# Fitting a nanobody to the helices of a VOC family protein

An alanine at the end of a helix, with only a methyl group for a side chain, sat at the centre of this binding site. It belonged to the target, a VOC family protein from Verrucomicrobiae, and the binder was a nanobody of 116 residues. All structures and outcomes described here were computed predictions, plausible but untested by experiment.

Target sequence, possibly a single domain: MSPRPNLTVLRCTDIDVSAAFYRLLGLEFENHRHGTGPDHYAASDRTWTFELYPASAKFPVSQSTRIGFAVDSCDEIAERLQAAGFSLDADPADSPWGRRAVAIDPDGHRVELSSVIST

Starting nanobody: EVQLVESGGGLVQAGGSLRLSCAASGSGVSSSIMGWYRQAPGKQRVVVASITHSGRTYYSNSVKGRFTISRDNAKNTVYLQMNSLKPEDTAVYYCWLFFYTGEEYWGQGTQVTVSS

Co-folded model of the target and the binder:
Amino acid sequence: MSPRPNLTVLRCTDIDVSAAFYRLLGLEFENHRHGTGPDHYAASDRTWTFELYPASAKFPVSQSTRIGFAVDSCDEIAERLQAAGFSLDADPADSPWGRRAVAIDPDGHRVELSSVIST
Amino acid sequence: EVQLVESGGGLVQAGGSLRLSCAASGSGVSSSIMGWYRQAPGKQRVVVASITHSGRTYYSNSVKGRFTISRDNAKNTVYLQMNSLKPEDTAVYYCWLFFYTGEEYWGQGTQVTVSS
């Protein structure tokens, strides 16, 4: 049996601002707390969990992180993000791997958005 | 509770101008992003323009150079000056307010109709 990715955790300067960003991609978060640990947001489906935890001196914001999401329309999501004051690293464009854009989340994480090229 | 009150829609001939207004009231509205979306018949609601509390603007490519968004922070009111209107601009225009906590608020919508 091959392993499959099933958890991603990002460390965030402000989890509320990060949740706002990822909600615009279409994620639905629940606010969680495990024991005495910090409040965090979690979005999940049957096969994976995506979590936003507060950064700290022990667990700082990661450098050079890139995460990807397959979405219905990266063009529409890129416009929503820009209207809400977030930045793109790459505008939507066709590529050998589909229609692709790269957004910058509130902490500088590169967020790759991909959708099907319209024919 | 946030409330958005839109005005300024109507019927205009192609090449004409209209100015939309949206007044926001409620807790925290002074630090929000405000803007306009539009929905043409049978289409999805799409972004037109936005402006932050500090005056930074975004325009969709379809309206750049023709539409101007501005904001009066003392009145928590956003304006959309729409010049050189085209039949393709015909839509219901919705005022939009966004908090970075993820909450969005929408106005009731105002009809803009551009006749050829």

Numbering ran sequentially along each chain, without an antibody scheme. The central alanine was target A83, surrounded by binder V47, S50, Y58 and W96. Its neighbour A84 touched binder I33, W96 and F98. Each mutant was built on the running best, initially the starting nanobody, and every swap was in the binder.

## Around the target's paired alanines

The Y100F mutant, in CDR3, had about the same predicted affinity as the start. The tyrosine had grazed target D16, V17, A20 and A84, while phenylalanine settled against target F86. The hydroxyl apparently mattered little, and the swap was not kept.

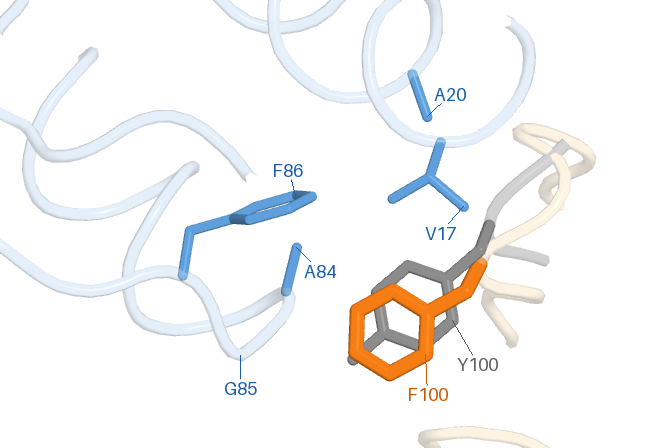
Y100F near target V17, A20, A84 and F86, with the old side chain gray, the new one orange and target residues blue. Each close-up shows one of several predicted models, with close polar atoms joined by dashes; only those that persist from model to model count as bonds in the text.

With W96I, also in CDR3, predicted binding appeared greatly diminished. Tryptophan had covered target A83 and A84, and the mutant could not be placed reliably. Small alanines leave room for a broad ring to lie against a helix, a role that isoleucine probably could not fill.

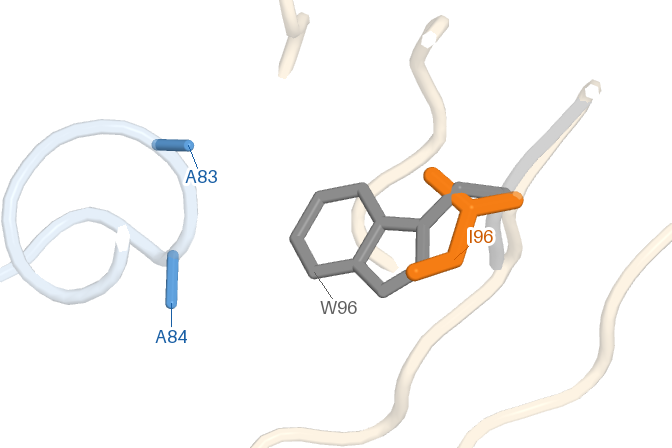
W96I laid onto the earlier pose, beside target A83 and A84.

S50L, in CDR2, was a large predicted setback. Serine had touched target A83 and hydrogen-bonded to its backbone, whereas leucine gave no dependable binding arrangement. Its side chain cannot make that bond and may also have been too bulky.

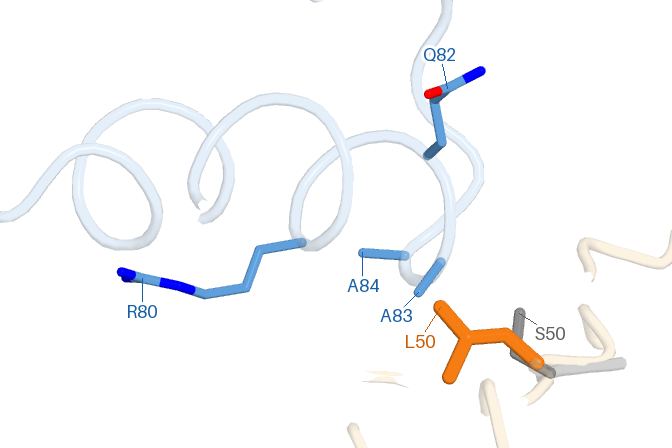
S50L laid onto the earlier pose, beside target R80, Q82, A83 and A84.

Y58M/F98Y left the nanobody a much weaker predicted binder, with no settled position on the target. Y58 in CDR2 had rested on target Q82 and A83, and F98 in CDR3 on target L24 and A84. Either losing the first ring or bringing a hydroxyl into the second's nonpolar surroundings could have been responsible.

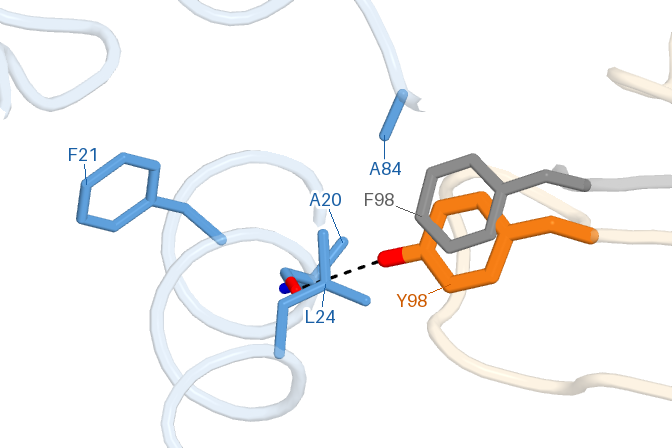
F98Y with target A20, F21, L24 and A84.

After T52S/F98I, the modelled interface was plausibly far less stable, and its geometry was uncertain. T52 in CDR2 had made no steady contact, so suspicion fell on replacing the flat ring against target L24 and A84 with a branched side chain, although neither swap was tested alone.

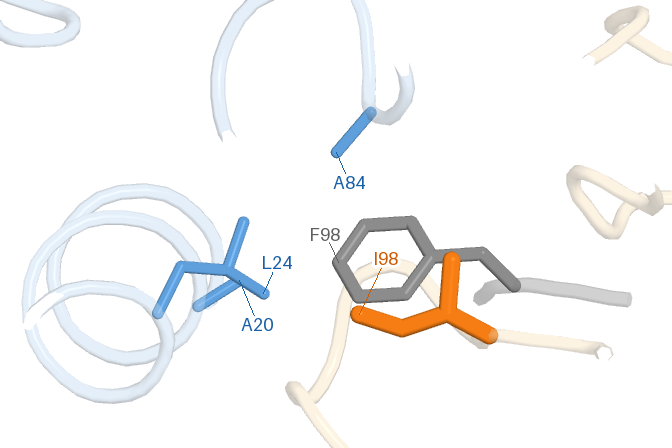
F98I with target A20, L24 and A84.

## CDR3 and the charged edge

The predicted consequence of T101Q/E103R was greatly strengthened binding. T101 had only brushed target D16, A20 and R23, but the longer glutamine hydrogen-bonded to target D14 and lay against D16. E103 had lacked a steady partner, while arginine rested against target R23. Their like charges would normally repel, though the flat ends of arginines can stack.

Elsewhere, binder Y37 met target R80, binder Y58 hydrogen-bonded to target E79, and binder F98 reached target A20. Neither swap could be credited separately, and both entered the running best.

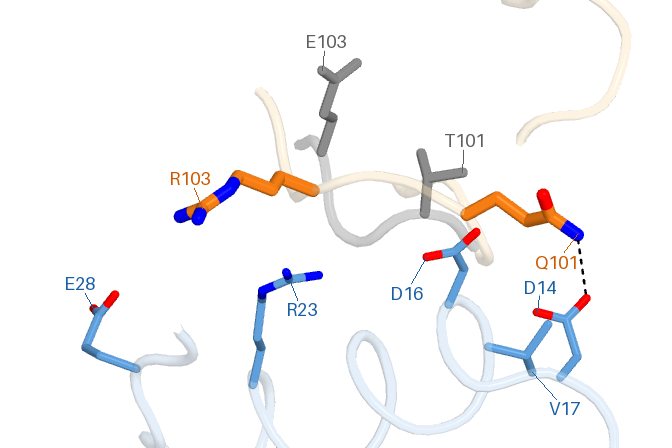
T101Q/E103R with target D14, D16, V17 and R23.

## CDR1 and its neighbouring loops

The I33R/R56Y mutant showed a large loss of predicted affinity. I33 in CDR1 had leaned on target A84, and R56 in CDR2 had skimmed target G85. No convincing complex emerged, perhaps because a long, charged arginine suited the alanine surface poorly, though the tyrosine may have contributed.

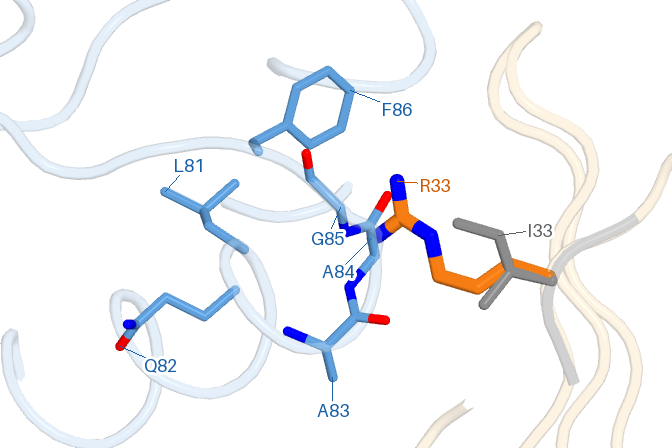
I33R laid onto the earlier pose, near target A83, A84, G85 and F86.

In the presence of I33T, predicted binding appeared enhanced. Isoleucine's contact with target A84 gave way to a faint touch on A83 and A84, so the contacts did not explain the gain. A smaller, more polar residue may simply have been easier to accommodate. T33 joined the running best.

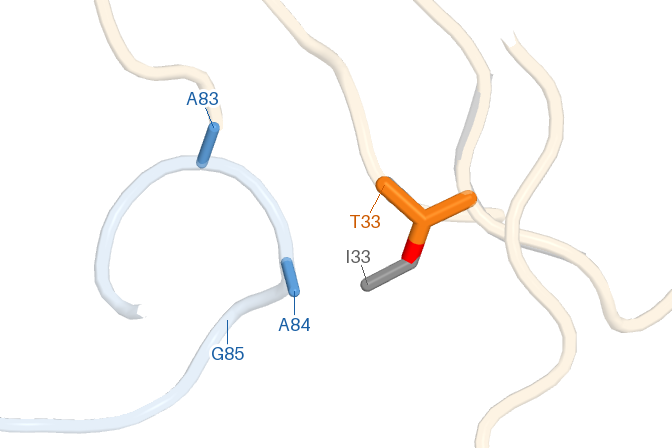
I33T with target A83, A84 and G85.

S31T/T33V/Q101T amounted to a major predicted setback. Position 31 still had no steady partner, and valine restored packing on target A84. T101 made a backbone hydrogen bond to target R23 but gave up glutamine's bond to D14 and its contacts with D16 and V17.

Binder Y100 gained a bond to the backbone of target A84, yet binder Y37 and V47 lost target R80, and binder F98 lost target A20. The interface had probably shifted as a whole.

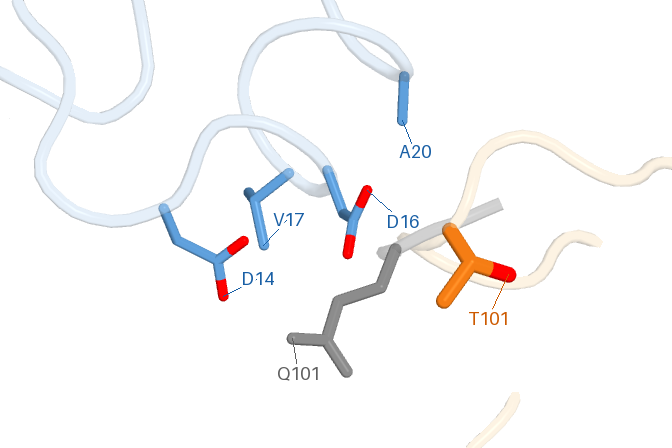
Q101T with target D14, D16, V17 and A20.

S31T/S54T left the nanobody about as good a predicted binder as the running best. Each swap added a methyl group, in CDR1 and CDR2 respectively, at a position with no steady target contact before or after. The pair was not carried forward.

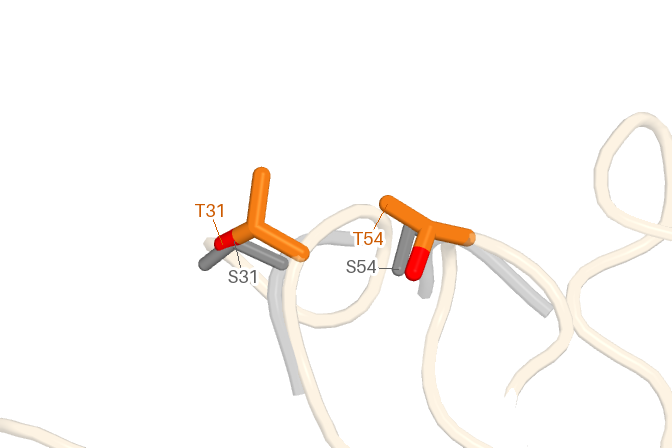
S31T/S54T, with no target residue close enough to draw.

## The aromatic centre and the outer loops

The computed interface after W96L/F98Q/Q101H was plausibly much less stable, with no trustworthy placement of the binder. W96 had covered target A83 and A84, F98 had nestled among target A20, L24, A84 and F86, and Q101 had bonded to target D14. Aromatic packing and a polar anchor changed together, so their costs could not be separated.

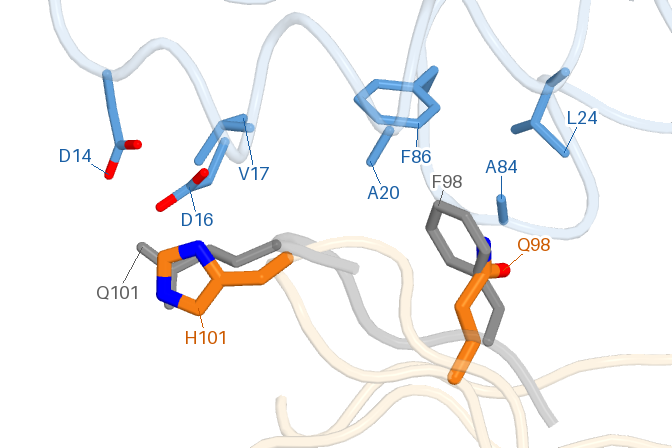
Q101H and F98Q with target D14, D16, A20, L24, A84 and F86.

S31T/S32A/T52S resulted in stronger predicted binding and became the running best. None of these CDR1 and CDR2 positions steadily touched the target in either form. Binder Y37 gained a hydrogen bond to target R80, while binder Q101 lost its packing on target D16. An indirect effect on loop shape was possible, but the contacts pointed to no particular swap.

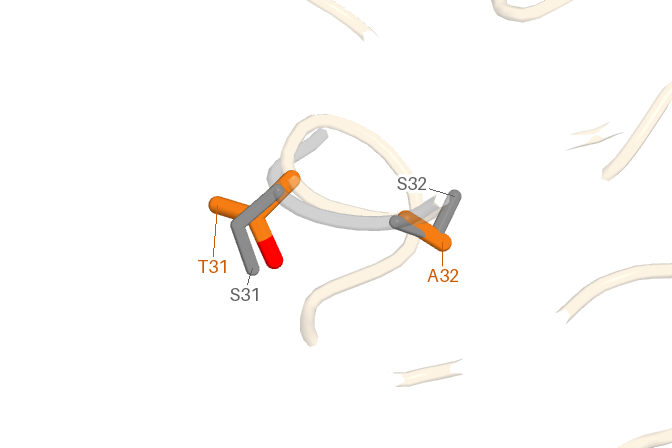
S31T and S32A, with no target residue close enough to draw.

## The nonpolar patch and its flanking residues

The F98W/R103F mutant suffered a steep loss in predicted affinity. Tryptophan kept the same target neighbours, A20, L24, A84 and F86, but F103 lost arginine's contact with target R23. The hydrogen bonds from binder Y37 to target R80 and binder Y58 to target E79 also vanished. Either the larger ring or the missing arginine might have tilted the binder.

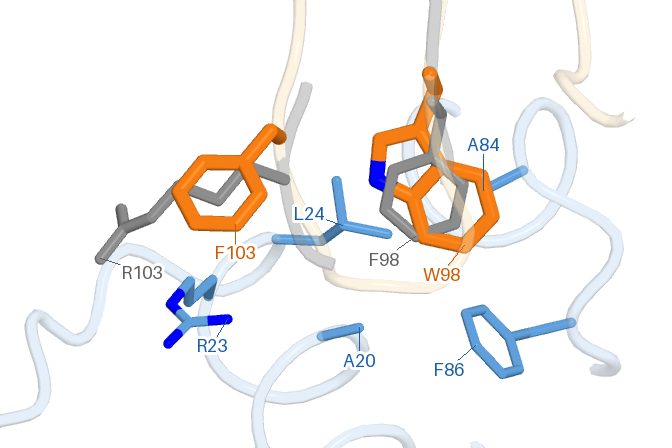
F98W/R103F with target A20, R23, L24, A84 and F86.

With E104W in CDR3, modelled binding appeared sharply diminished. Glutamate had formed a salt bridge with target R80, and the mutant found no reliable fit. This single swap suggested that the position needed its negative charge, could not house a bulky ring, or both.

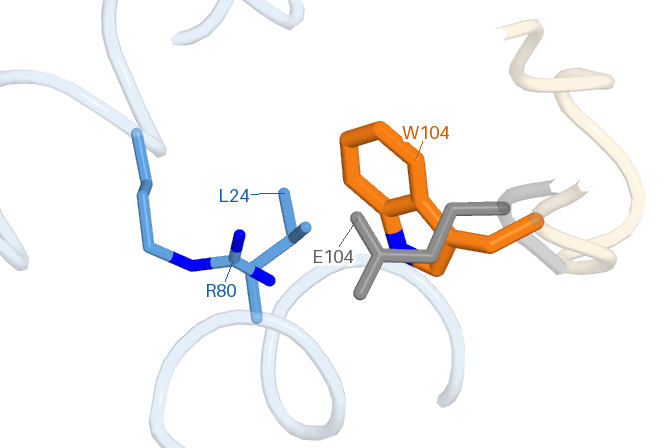
E104W laid onto the earlier pose, beside target L24 and R80.

F98N was a severe predicted setback. Phenylalanine had bridged target A20 and L24 on one helix and A84 and F86 at the end of another, whereas asparagine left the binder's position unresolved. A short polar amide probably could not cover that nonpolar patch, and here no other swap shared the blame.

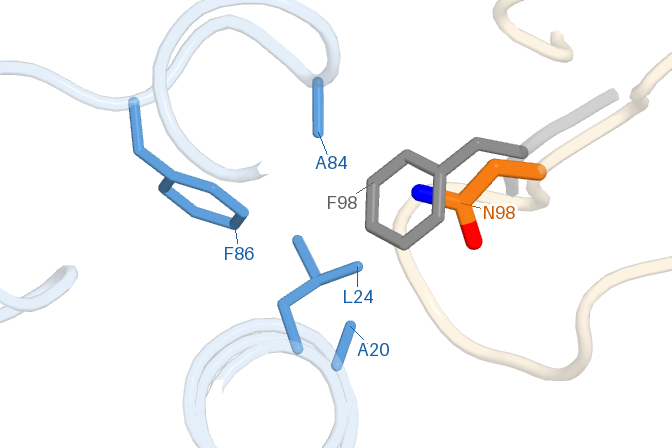
F98N with target A20, L24, A84 and F86.

R56K/Q101T/R103E made the nanobody a far weaker predicted binder. K56 lost arginine's light touch on target Q82 and G85. T101 merely grazed target D16, where glutamine had held D14 and V17, and binder Y37 let go of target R80. Although opposite in charge to target R23, E103 made no steady contact, a reminder that complementary charges also need suitable geometry.

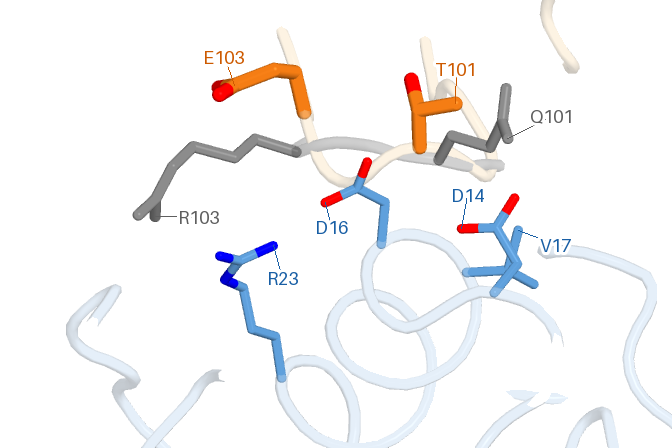
Q101T and R103E with target D14, D16, V17 and R23.

After F98H/Y100F/E104Q, the predicted interface was plausibly far less stable, and no clear docking arrangement remained. Y100 had lain against target V17 and F86, and its swap had been neutral in the starting design. The likelier causes were a more polar ring at position 98 and a neutral amide unable to keep the salt bridge with target R80.

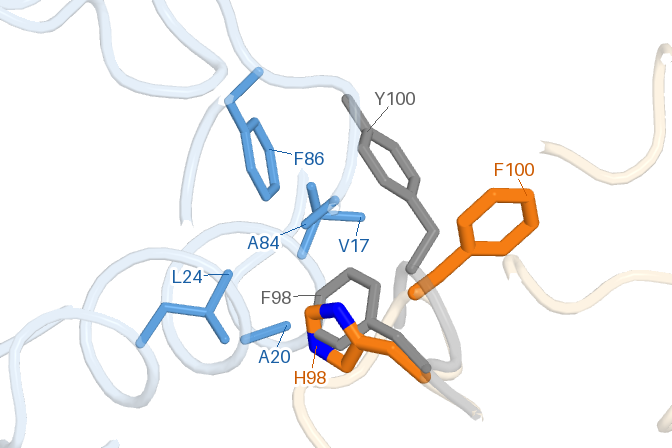
Y100F and F98H laid onto the earlier pose, near target V17, A20, L24, A84 and F86.

The computed consequence of F99L/R103G, both in CDR3, was weakened binding. Position 99 only brushed target A20 in either form, and glycine traded arginine's packing on target R23 for a faint touch on A20. Binder E104 gained contact with target L24, but the binder lost Y37's bond to R80, Q101's packing on V17 and G102's backbone bond to R23. Glycine's flexibility may have loosened the loop.

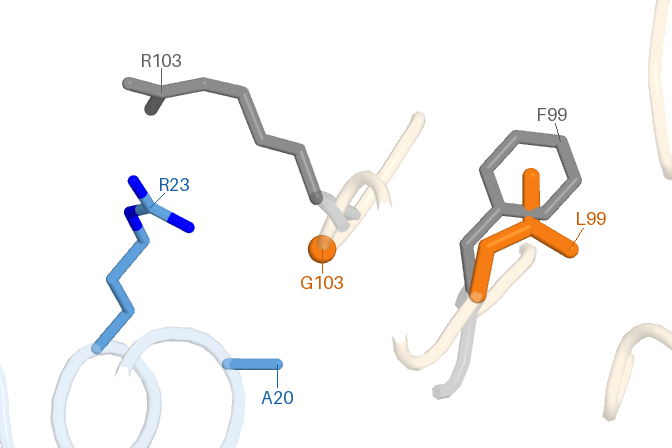
F99L/R103G with target A20 and R23.

The R56S/Y58F/F98L mutant lost predicted affinity. S56 had no steady contact where arginine had skimmed target Q82 and G85. F58 lay against target E79, Q82 and A83 but lacked the hydroxyl that had bonded to E79. Leucine retained only target A84 from the nonpolar patch, and binder Y37 lost its bond to target R80. Several of these losses may have added up.

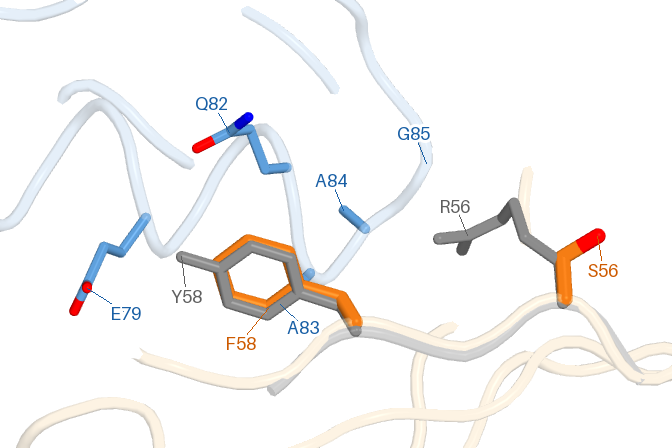
Y58F and R56S with target E79, Q82, A83 and G85.

## The whole interface

The best design overall carried S31T/S32A/I33T/T52S/T101Q/E103R. It was predicted to bind far better than the start, and its interface was modelled with confidence.

Final nanobody: EVQLVESGGGLVQAGGSLRLSCAASGSGVSTATMGWYRQAPGKQRVVVASISHSGRTYYSNSVKGRFTISRDNAKNTVYLQMNSLKPEDTAVYYCWLFFYQGREYWGQGTQVTVSS

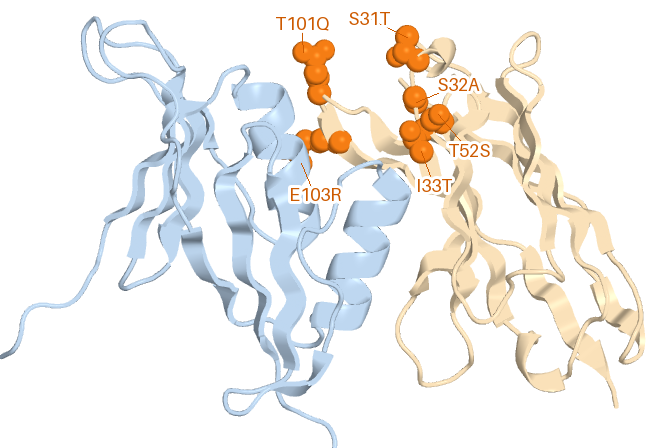
The final complex, with the target pale blue, the binder pale orange and side chains that differ from the start as orange spheres.

The predictions favored aromatic cover for this target's nonpolar centre: binder W96 over target A83 and A84, and binder F98 among target A20, L24, A84 and F86. Beside them, they favored a small hydrogen-bonding serine at binder position 50, against the backbone of target A83.

Around that centre, the preferred design paired the binder's acidic E104 and the hydroxyl of Y37 with target R80, the hydroxyl of Y58 with target E79, and the long amide of Q101 with target D14. Binder R103 lay against target R23, although its contribution was never isolated. At binder position 33, threonine was preferred to isoleucine.

The predictions argued against shrinking W96, making position 98 small and polar, or placing bulky nonpolar residues at 50 or 104. Every mutant that replaced F98 fared worse, as did every one that removed Q101 or R103, though most carried other swaps too. The favored route kept the centre intact and adjusted the loops around it.